Engineer: This site mixes greasy patches with charged and polar side chains, so a binder has to cover the hydrophobic surface without stranding a charge. The target is the beta sliding clamp of DNA polymerase III from Micromonospora, and the binder is a 78-residue miniprotein.

Target sequence: MTAVESELRSIGELARASGLTVSALRFYDRSGVLTPARVDPVTGYRWYTGDQVDPARLVAGLRRVGMPLAGIAEALRHRHRPAEVHRLLDAHLRRLEDGLVDARRELSRIRRLIDPEETTVTTRLVLSRTDLADAVAAVRFAVGADPALPALSGVLLSIEPDGVHLFATDRHRLAVARVDASVDGPPVGALLPVDAVDELPALLDTDAVIVDVVVADRVTFSVADRTLTVTALPYDFPDYRRLLRAQVGDAPAYRIPVDGTALRAALTADGVRVCHRAHDGVAHEVVALGLDGRGELRLVDPAADGADDGLRVGVNREYLLDALDAGGDQLVLELDGPITPLAVRRADDAHAFSILMPVRL

Starting binder: GKKSDEEIEDAAESLREKLEEEYGEDNMLFVAYFIYSGPDGFVEELLEDDDSAFDGFSKDDLKEALRKLLEKLLDENQ

Folding the sequences together gives this model.
Amino acid sequence: MTAVESELRSIGELARASGLTVSALRFYDRSGVLTPARVDPVTGYRWYTGDQVDPARLVAGLRRVGMPLAGIAEALRHRHRPAEVHRLLDAHLRRLEDGLVDARRELSRIRRLIDPEETTVTTRLVLSRTDLADAVAAVRFAVGADPALPALSGVLLSIEPDGVHLFATDRHRLAVARVDASVDGPPVGALLPVDAVDELPALLDTDAVIVDVVVADRVTFSVADRTLTVTALPYDFPDYRRLLRAQVGDAPAYRIPVDGTALRAALTADGVRVCHRAHDGVAHEVVALGLDGRGELRLVDPAADGADDGLRVGVNREYLLDALDAGGDQLVLELDGPITPLAVRRADDAHAFSILMPVRL
Amino acid sequence: GKKSDEEIEDAAESLREKLEEEYGEDNMLFVAYFIYSGPDGFVEELLEDDDSAFDGFSKDDLKEALRKLLEKLLDENQ
């Protein structure tokens, strides 16, 4: 008898040592995920080794949190590479968080169905007046103006436990801002019509420090003695917060510090090289962004064949100017390639940024 | 898995239909971009769905179909 065989365990012993049931271990044997070291050819009795206790405990933990079978198998294959397992766990945690948000929304709908008089769910926020005003200013430019696309004619408030995101898009650029807030009540989204958004600067033009926001059947902003009550638009608007959060930890290929004033001057200079593209029946000027030999951002010829150039990204000139105006003087431009968007971020504040879809050159 | 160009094209159209149903037509470009550029979890979630449109696809195959979808959306947006 070898040392390995003296450490053999029955399926029942492995179940007790790992926290899995015997039936779960049989399932994992059948699926090839965790198979016995030996099966008696006459009786079919399953024997496991002591080395299988830790893998079985990993399976038990992942099972308890609802990891799909494929994810459990992948975690076992990579169990000696902690970075790979950490990525799997983080991805699963995000799926659970997203599922919780979806479940809360559905349960709120069900409560309203069962008891219309008690289903008025209220979420209350308290936040900085200046932060809200800055956030509105950071995203307003990206609100869609096409009356055929009314779902884009507003700003989404996406309310989370400790803050709110503002999102606006016209299909060509997306602007994002986040404001910390004291929140009481469930997460909720509300798509504010652009006419109401345009009233916010005047409402917020006061010395008060705090804005109260109440989200119920309508959205009410209160600051000092002023109020604005808004009916949210009844259209679906993607909660970009989930999509953006999933990208945490991913780095773009290029992060380029830029002087916003200098780039604006280059974009508006006499002789700036443009090409023309049309979208929605409207012609737009397109500039090409690239890097010089020192890795610094420069405007390049949009008509060049590009055979000896590295990065060439086409962007709408006016949309880039809008993003610069919203972003201020000290910026970071994030680029990945000609089919990925350009991000424009403040160097000192990651909470407000915009992204522009590229234009094919 | 290596899929043919035709199979990748068909998958790109299936992805478009699926994403339009979930997110709406008006946001497709940004939705497709975020899914294409995001971690493999979005792609793995699509593959774990019992939707037969992606049976036999590897992660790489589905990423290629997403790339094709994104390129089509960019061309349509010009």

Analyst: Every structure and binding outcome here comes from a prediction model rather than from measurement. Each mutant is compared with the parent sequence, meaning the best binder so far.

Engineer: Does N27R/F42W/E71Q/N77D bring about stronger predicted binding than the start?

Analyst: Binder N27 hydrogen-bonds to target Y240 and N77 to target H172. F42 rests on target L243 and A246, while E71 grazes target I339 and R360. Predicted binding weakens sharply. No reliable pose emerges, so the cause is unclear.

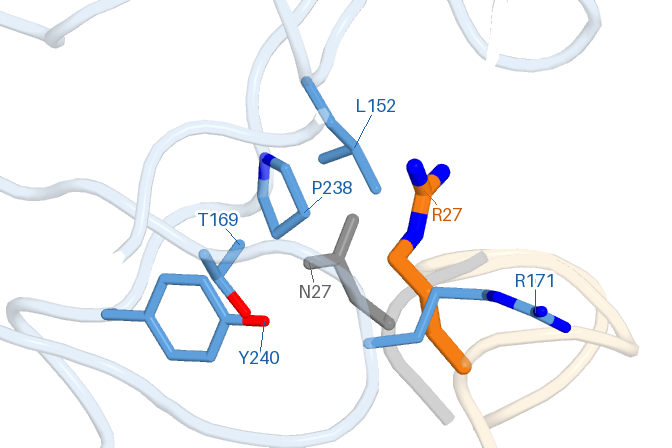
N27R, with the old side chain gray, the new one orange, and target residues including P238 and Y240 blue. The close-ups each come from a single predicted structure, whose polar contacts are dashed; the text counts only contacts that most of the models share.

Engineer: What is the net effect of N27M/S37T?

Analyst: Both old residues make hydrogen bonds, N27 to target Y240 and S37 to target Q247. The prediction is a net loss. The binder's placement is uncertain, and neither edit can be singled out.

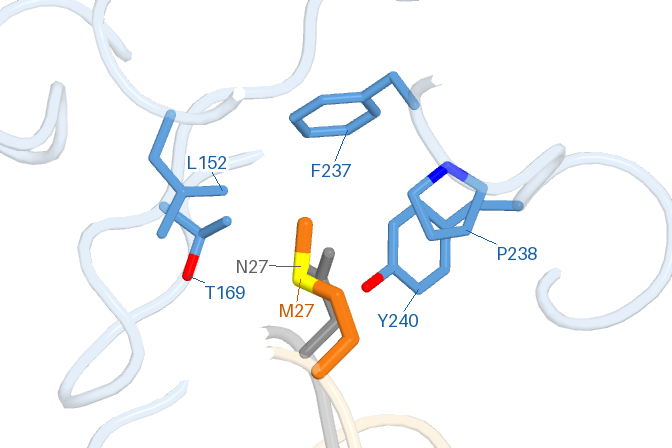
N27M near target T169, P238 and Y240.

Engineer: What does N27V/Y33F/G38R/E48K do to predicted affinity?

Analyst: N27 bonds to target Y240, Y33 lies on target T340 and P341, G38 brushes target Q247, and E48 meets target P68. Predicted affinity falls. F33 spreads onto target I339, M357 and P358, while R38 and K48 form salt bridges with target D336 and E74 respectively. However, V27 cannot make the side-chain hydrogen bond, and binder P39 and F42 lose their contacts, which may outweigh those gains.

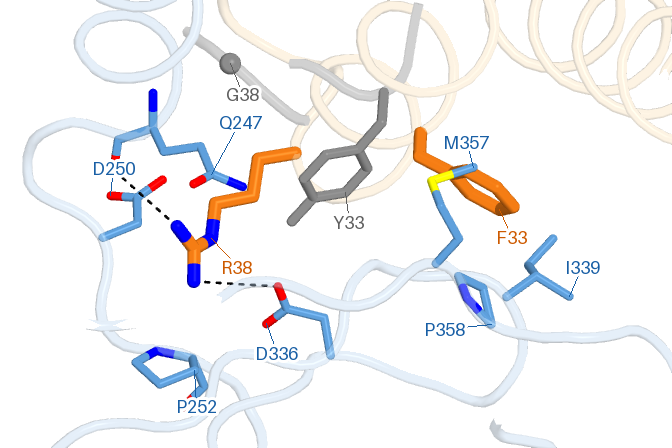
Y33F/G38R with target D250, D336, I339 and M357.

Engineer: Does N27I/E48Q improve predicted binding?

Analyst: N27 sits against target P238 and Y240, and E48 against target P68. No, modelled binding is worse. I27 keeps the packing without the hydrogen bond, and Q48 bonds to target R95. Binder S37 also loses its bond to target Q247, so the cost may be spread along helix 2.

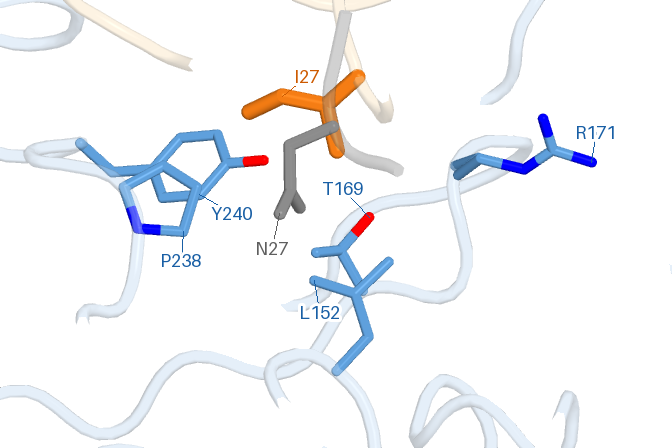
N27I beside target P238 and Y240.

Engineer: What's the verdict on E44Q/E48L/D75E?

Analyst: E44 lies near the like charge of target E74, E48 touches target P68, and D75 pairs with target R360. Unfavourable, with much weaker predicted binding. Removing a repulsion sounds helpful, but there is no dependable pose to show what happens.

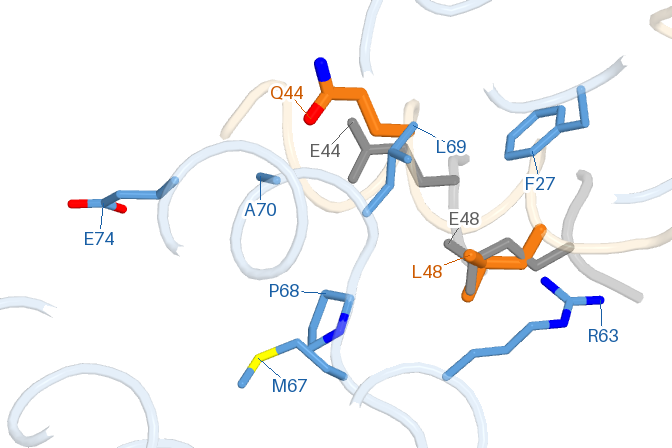
E44Q/E48L near target P68, A70 and E74.

Engineer: If we introduce G38I/E45Q, should we expect improvement?

Analyst: G38, in a loop, just reaches target Q247, and E45 forms a salt bridge with target R95. No, expect a steep decline. Glutamine cannot keep that charge pair, but without a settled pose its share of the loss is unknown.

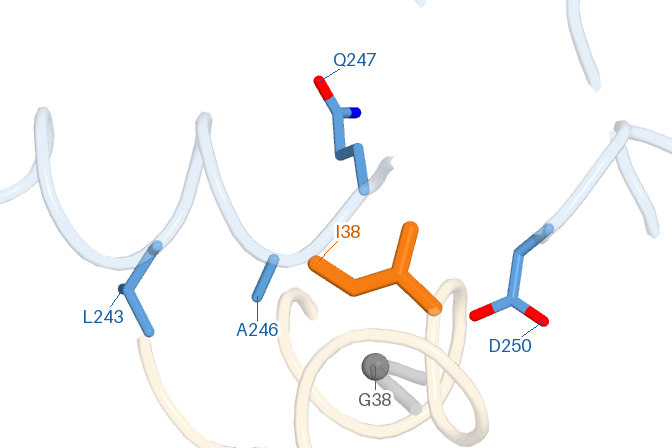
G38I near target A246, Q247 and D250.

Engineer: Is D26E/V31W expected to strengthen binding?

Analyst: In helix 2, D26 contacts target L152 and V31 contacts target P238. No, computed binding weakens greatly. The complex is poorly defined, though tryptophan may be too bulky for the valine's space.

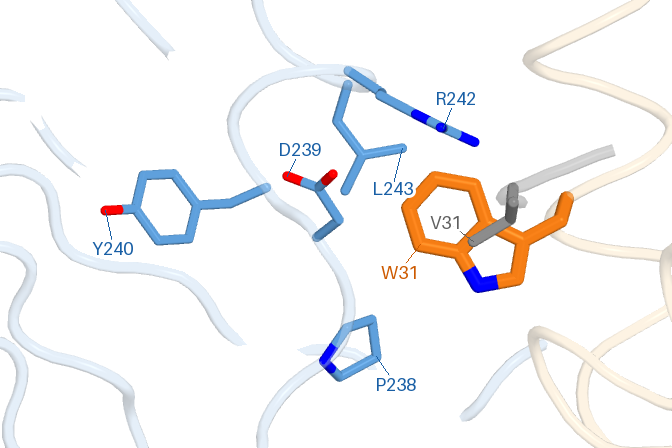
V31W with target P238, Y240 and L243.

Engineer: What is the net effect of V31L/E71F?

Analyst: V31 rests on target P238, and E71 skims target I339 and R360. A large net loss is predicted, with no trustworthy pose. Both mutants that enlarge V31 fare badly, suggesting limited room, although each carries another edit.

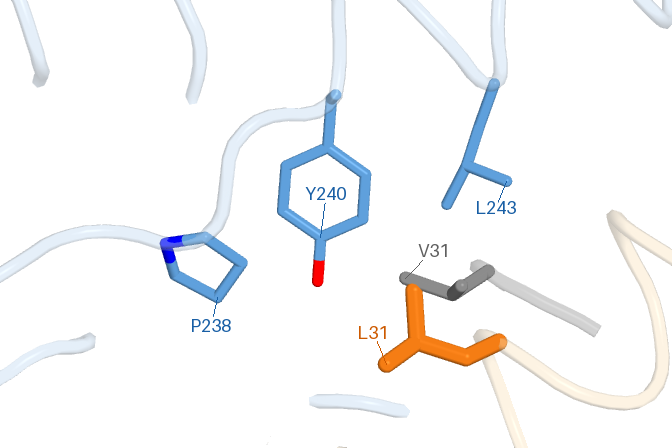
V31L with target P238, Y240 and L243.

Engineer: What does E45H/E48F do to modelled affinity?

Analyst: In helix 3, E45 pairs with target R95 and E48 lies against target P68. Predicted affinity drops steeply. The new contacts are uncertain, but these positions may prefer acids to rings.

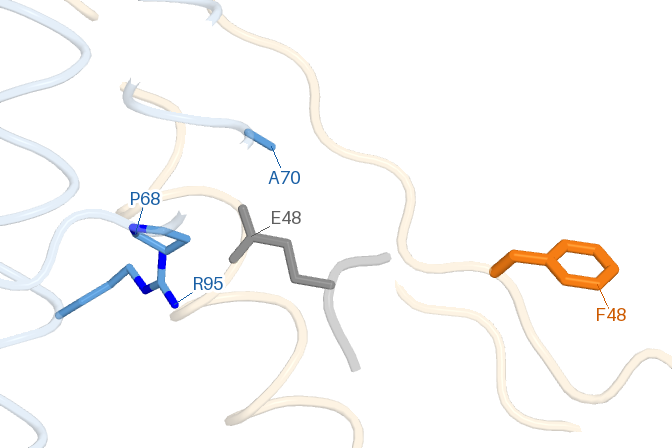
E48F, laid onto the earlier design's pose, near target P68, A70 and R95.

Engineer: Does D26L/L29E/E71D improve computed binding?

Analyst: D26 touches target L152, L29 covers target M357, and E71 lightly contacts target I339 and R360. No, predicted binding is worse, and the start remains the parent sequence. No clear pose results, though a carboxylate would plausibly suit that methionine less than leucine does.

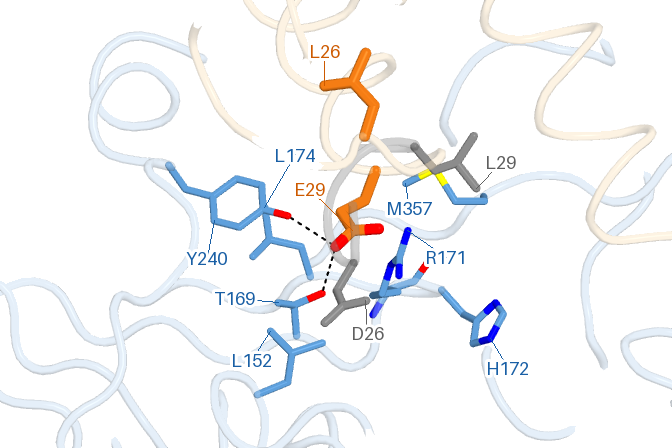
D26L/L29E with target L152, R171 and M357.

Engineer: What's the verdict on Y33G/L70V/E71I?

Analyst: Y33 lies on target T340 and P341, while L70 and E71, in helix 4, only graze target I339. Favourable: predicted binding improves, and this becomes the parent sequence. V70 and I71 both pack against target I339, with I71 also reaching target R360. G33 touches little, but binder Y36 now settles on target I339 and T340. Better hydrophobic cover of this loop may outweigh a few contacts lost along helix 2, though no edit is isolated.

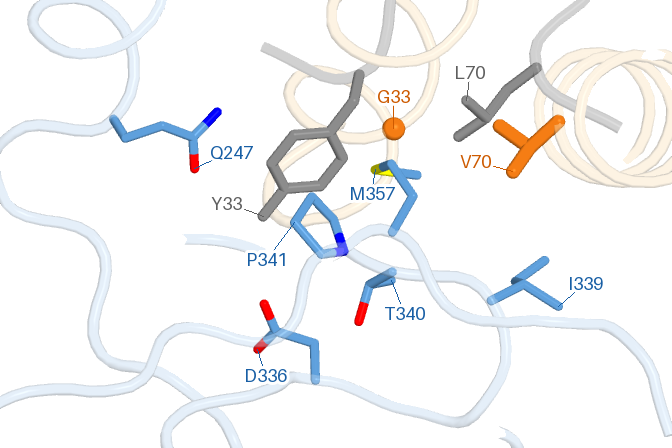
Y33G/L70V around target I339, T340 and P341.

Engineer: If we introduce G38N/Q78V, should the binder improve?

Analyst: G38 now brushes target D250, and the terminal Q78 rests on target V359. Yes, improvement is expected, and both edits carry forward. N38 hydrogen-bonds to target D250, and V78 lies against target R277 and H279. An amide suits the acid and valine can cover a histidine ring, so either may contribute.

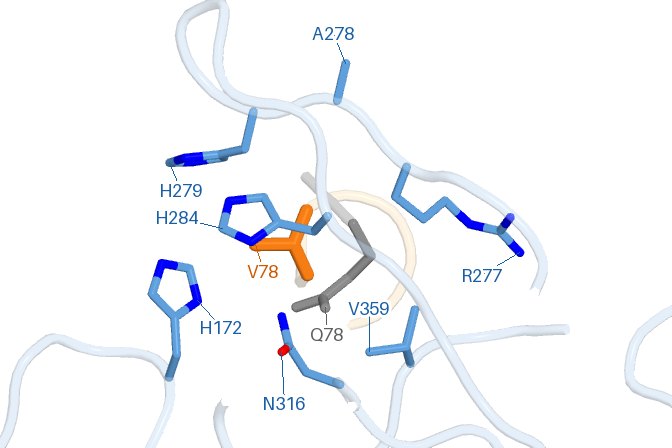
Q78V with target R277, H279 and V359.

Engineer: Is Y23R/F30V/L74M predicted to bind more strongly than that parent sequence?

Analyst: Y23 touches target L243, and F30 fills a pocket including target R171 to L174, I355 and M357. L74 covers target I339, M357, P358 and R360. No, predicted binding about matches the parent sequence, which stays. V30 keeps only target H172 and R173, R23 touches little, and M74 stays in leucine's patch. New hydrogen bonds from binder D26 and N27 to target R171, and from N27 to target T169, may compensate.

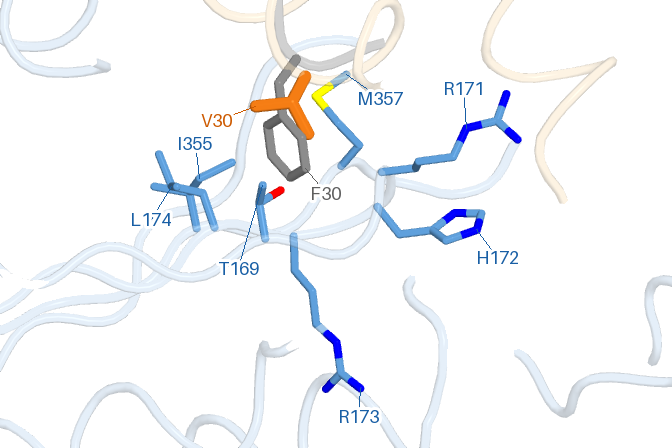
F30V among target H172, R173, L174 and M357.

Engineer: What is the net effect of F34Y/S37Y/I71E?

Analyst: F34 nestles among target L243, L244, P341 and I355. S37 skims target Q247 and D336, and I71 covers target I339 and R360. A large net loss is predicted, without a reliable pose. A hydroxyl in a greasy pocket, crowding at binder position 37 and lost isoleucine packing are all possible causes.

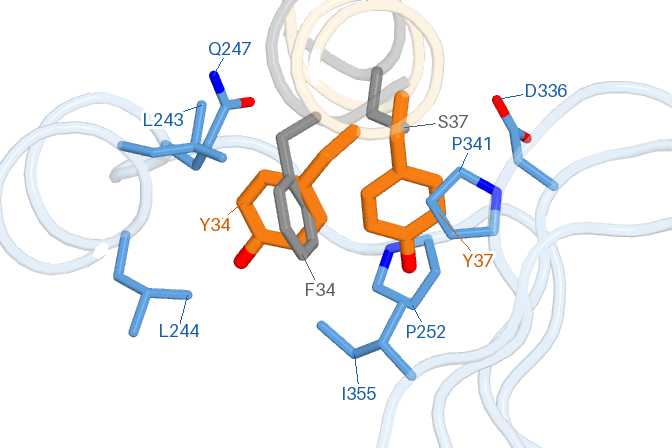
F34Y/S37Y with target L243, Q247, P341 and I355.

Engineer: What does F34S/Y36V/N38Y/E45I do to computed affinity?

Analyst: F34 occupies that same pocket, Y36 covers target I339 and T340, and N38 bonds to target D250. E45 now has no stable partner. Predicted affinity is greatly reduced. S34 retains only target L243, V36 and Y38 make glancing contacts, and I45 finds nothing steady. Lost aromatic packing probably matters, perhaps with the lost hydrogen bond.

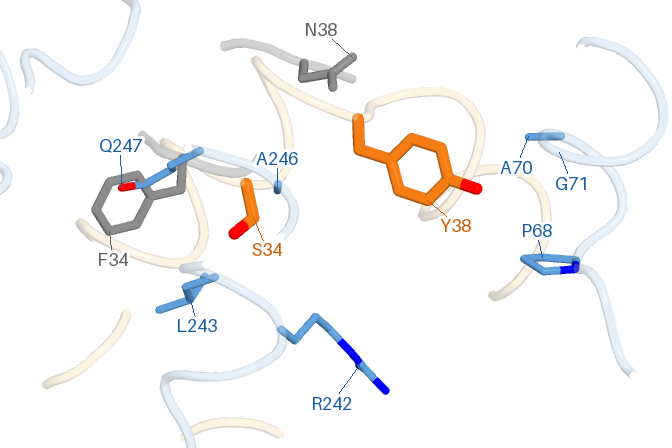
F34S/N38Y near target L243, A246 and Q247.

Engineer: Does D26E/D49E/D61E/V78Q improve modelled binding?

Analyst: D26 grazes target L149 and R171, D49 and D61 lack steady contacts, and V78 lies on target R277 and H279. No, the prediction is roughly neutral, so the parent sequence stays. E26 and Q78 touch the target only lightly, and E49 and E61 remain unengaged. This suggests the terminal valine's packing is dispensable.

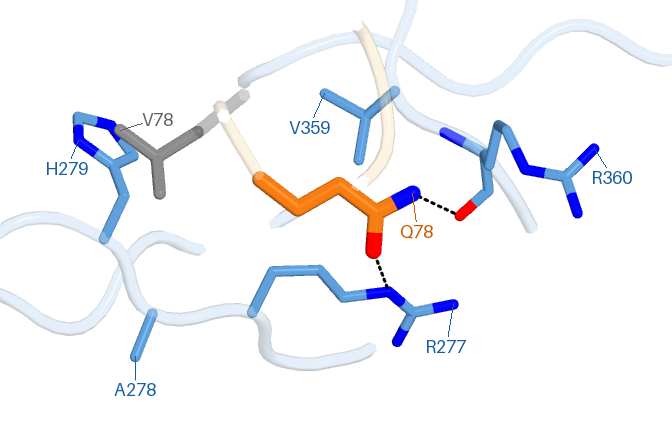
V78Q, with the old binder laid onto the new pose, near target R277, H279 and V359.

Engineer: What's the verdict on L15I/D26E/N27M/S37R?

Analyst: L15 has no lasting target contact, D26 and S37 make only light ones, and N27 bonds to target Y240. Favourable: modelled binding improves, and the edits are kept. R37 forms a salt bridge with target D336, bonds to the backbone of target D250 and lies along target T340 and P341. M27 contacts target T169, P238 and L243, E26 meets target L152 and P238, and I15 stays unengaged. Arginine's reach and charge plausibly suit this acidic edge, but the credit cannot be divided. N27M and D26E also appear in losing mutants, so their company seems to matter.

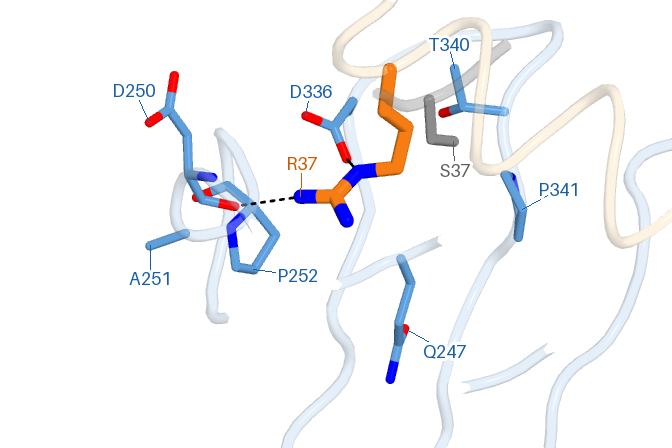
S37R with target D250, D336, T340 and P341.

Engineer: Which design is best overall?

Analyst: This one, carrying L15I/D26E/N27M/Y33G/S37R/G38N/L70V/E71I/Q78V. It is predicted to bind far better than the start, with a confidently modelled interface.

Final sequence: GKKSDEEIEDAAESIREKLEEEYGEEMMLFVAGFIYRNPDGFVEELLEDDDSAFDGFSKDDLKEALRKLVIKLLDENV

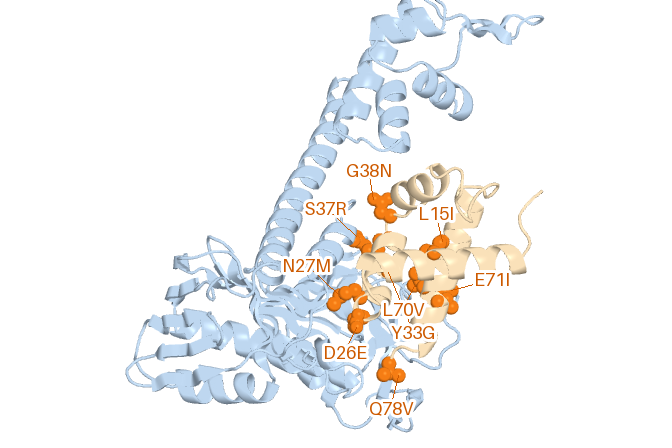
The final complex, with the target pale blue, the binder pale orange and side chains that differ from the start as orange spheres.

Engineer: What does this target want from a binder?

Analyst: The predictions favour hydrophobic faces on helices 2 and 4, although every mutant combines edits, so individual preferences are inferred. Binder F34 and a compact V31 cover target L243, and L29 covers target M357. F30 fills the pocket around target L174, though valine is tolerated there in one combination. Y36 and aliphatic side chains at binder positions 70, 71 and 74 surround target I339, with glycine at 33 perhaps making room.

At the rim, the predictions favour matched polar partners: R37 with target D336, D75 with target R360, and N77 with target H172. Binder position 27 can hold asparagine or methionine depending on context, and 78 seems permissive. The predictions argue against enlarging V31, making F34 smaller or more polar, and placing an acid on the hydrophobic face at binder position 29 or 71.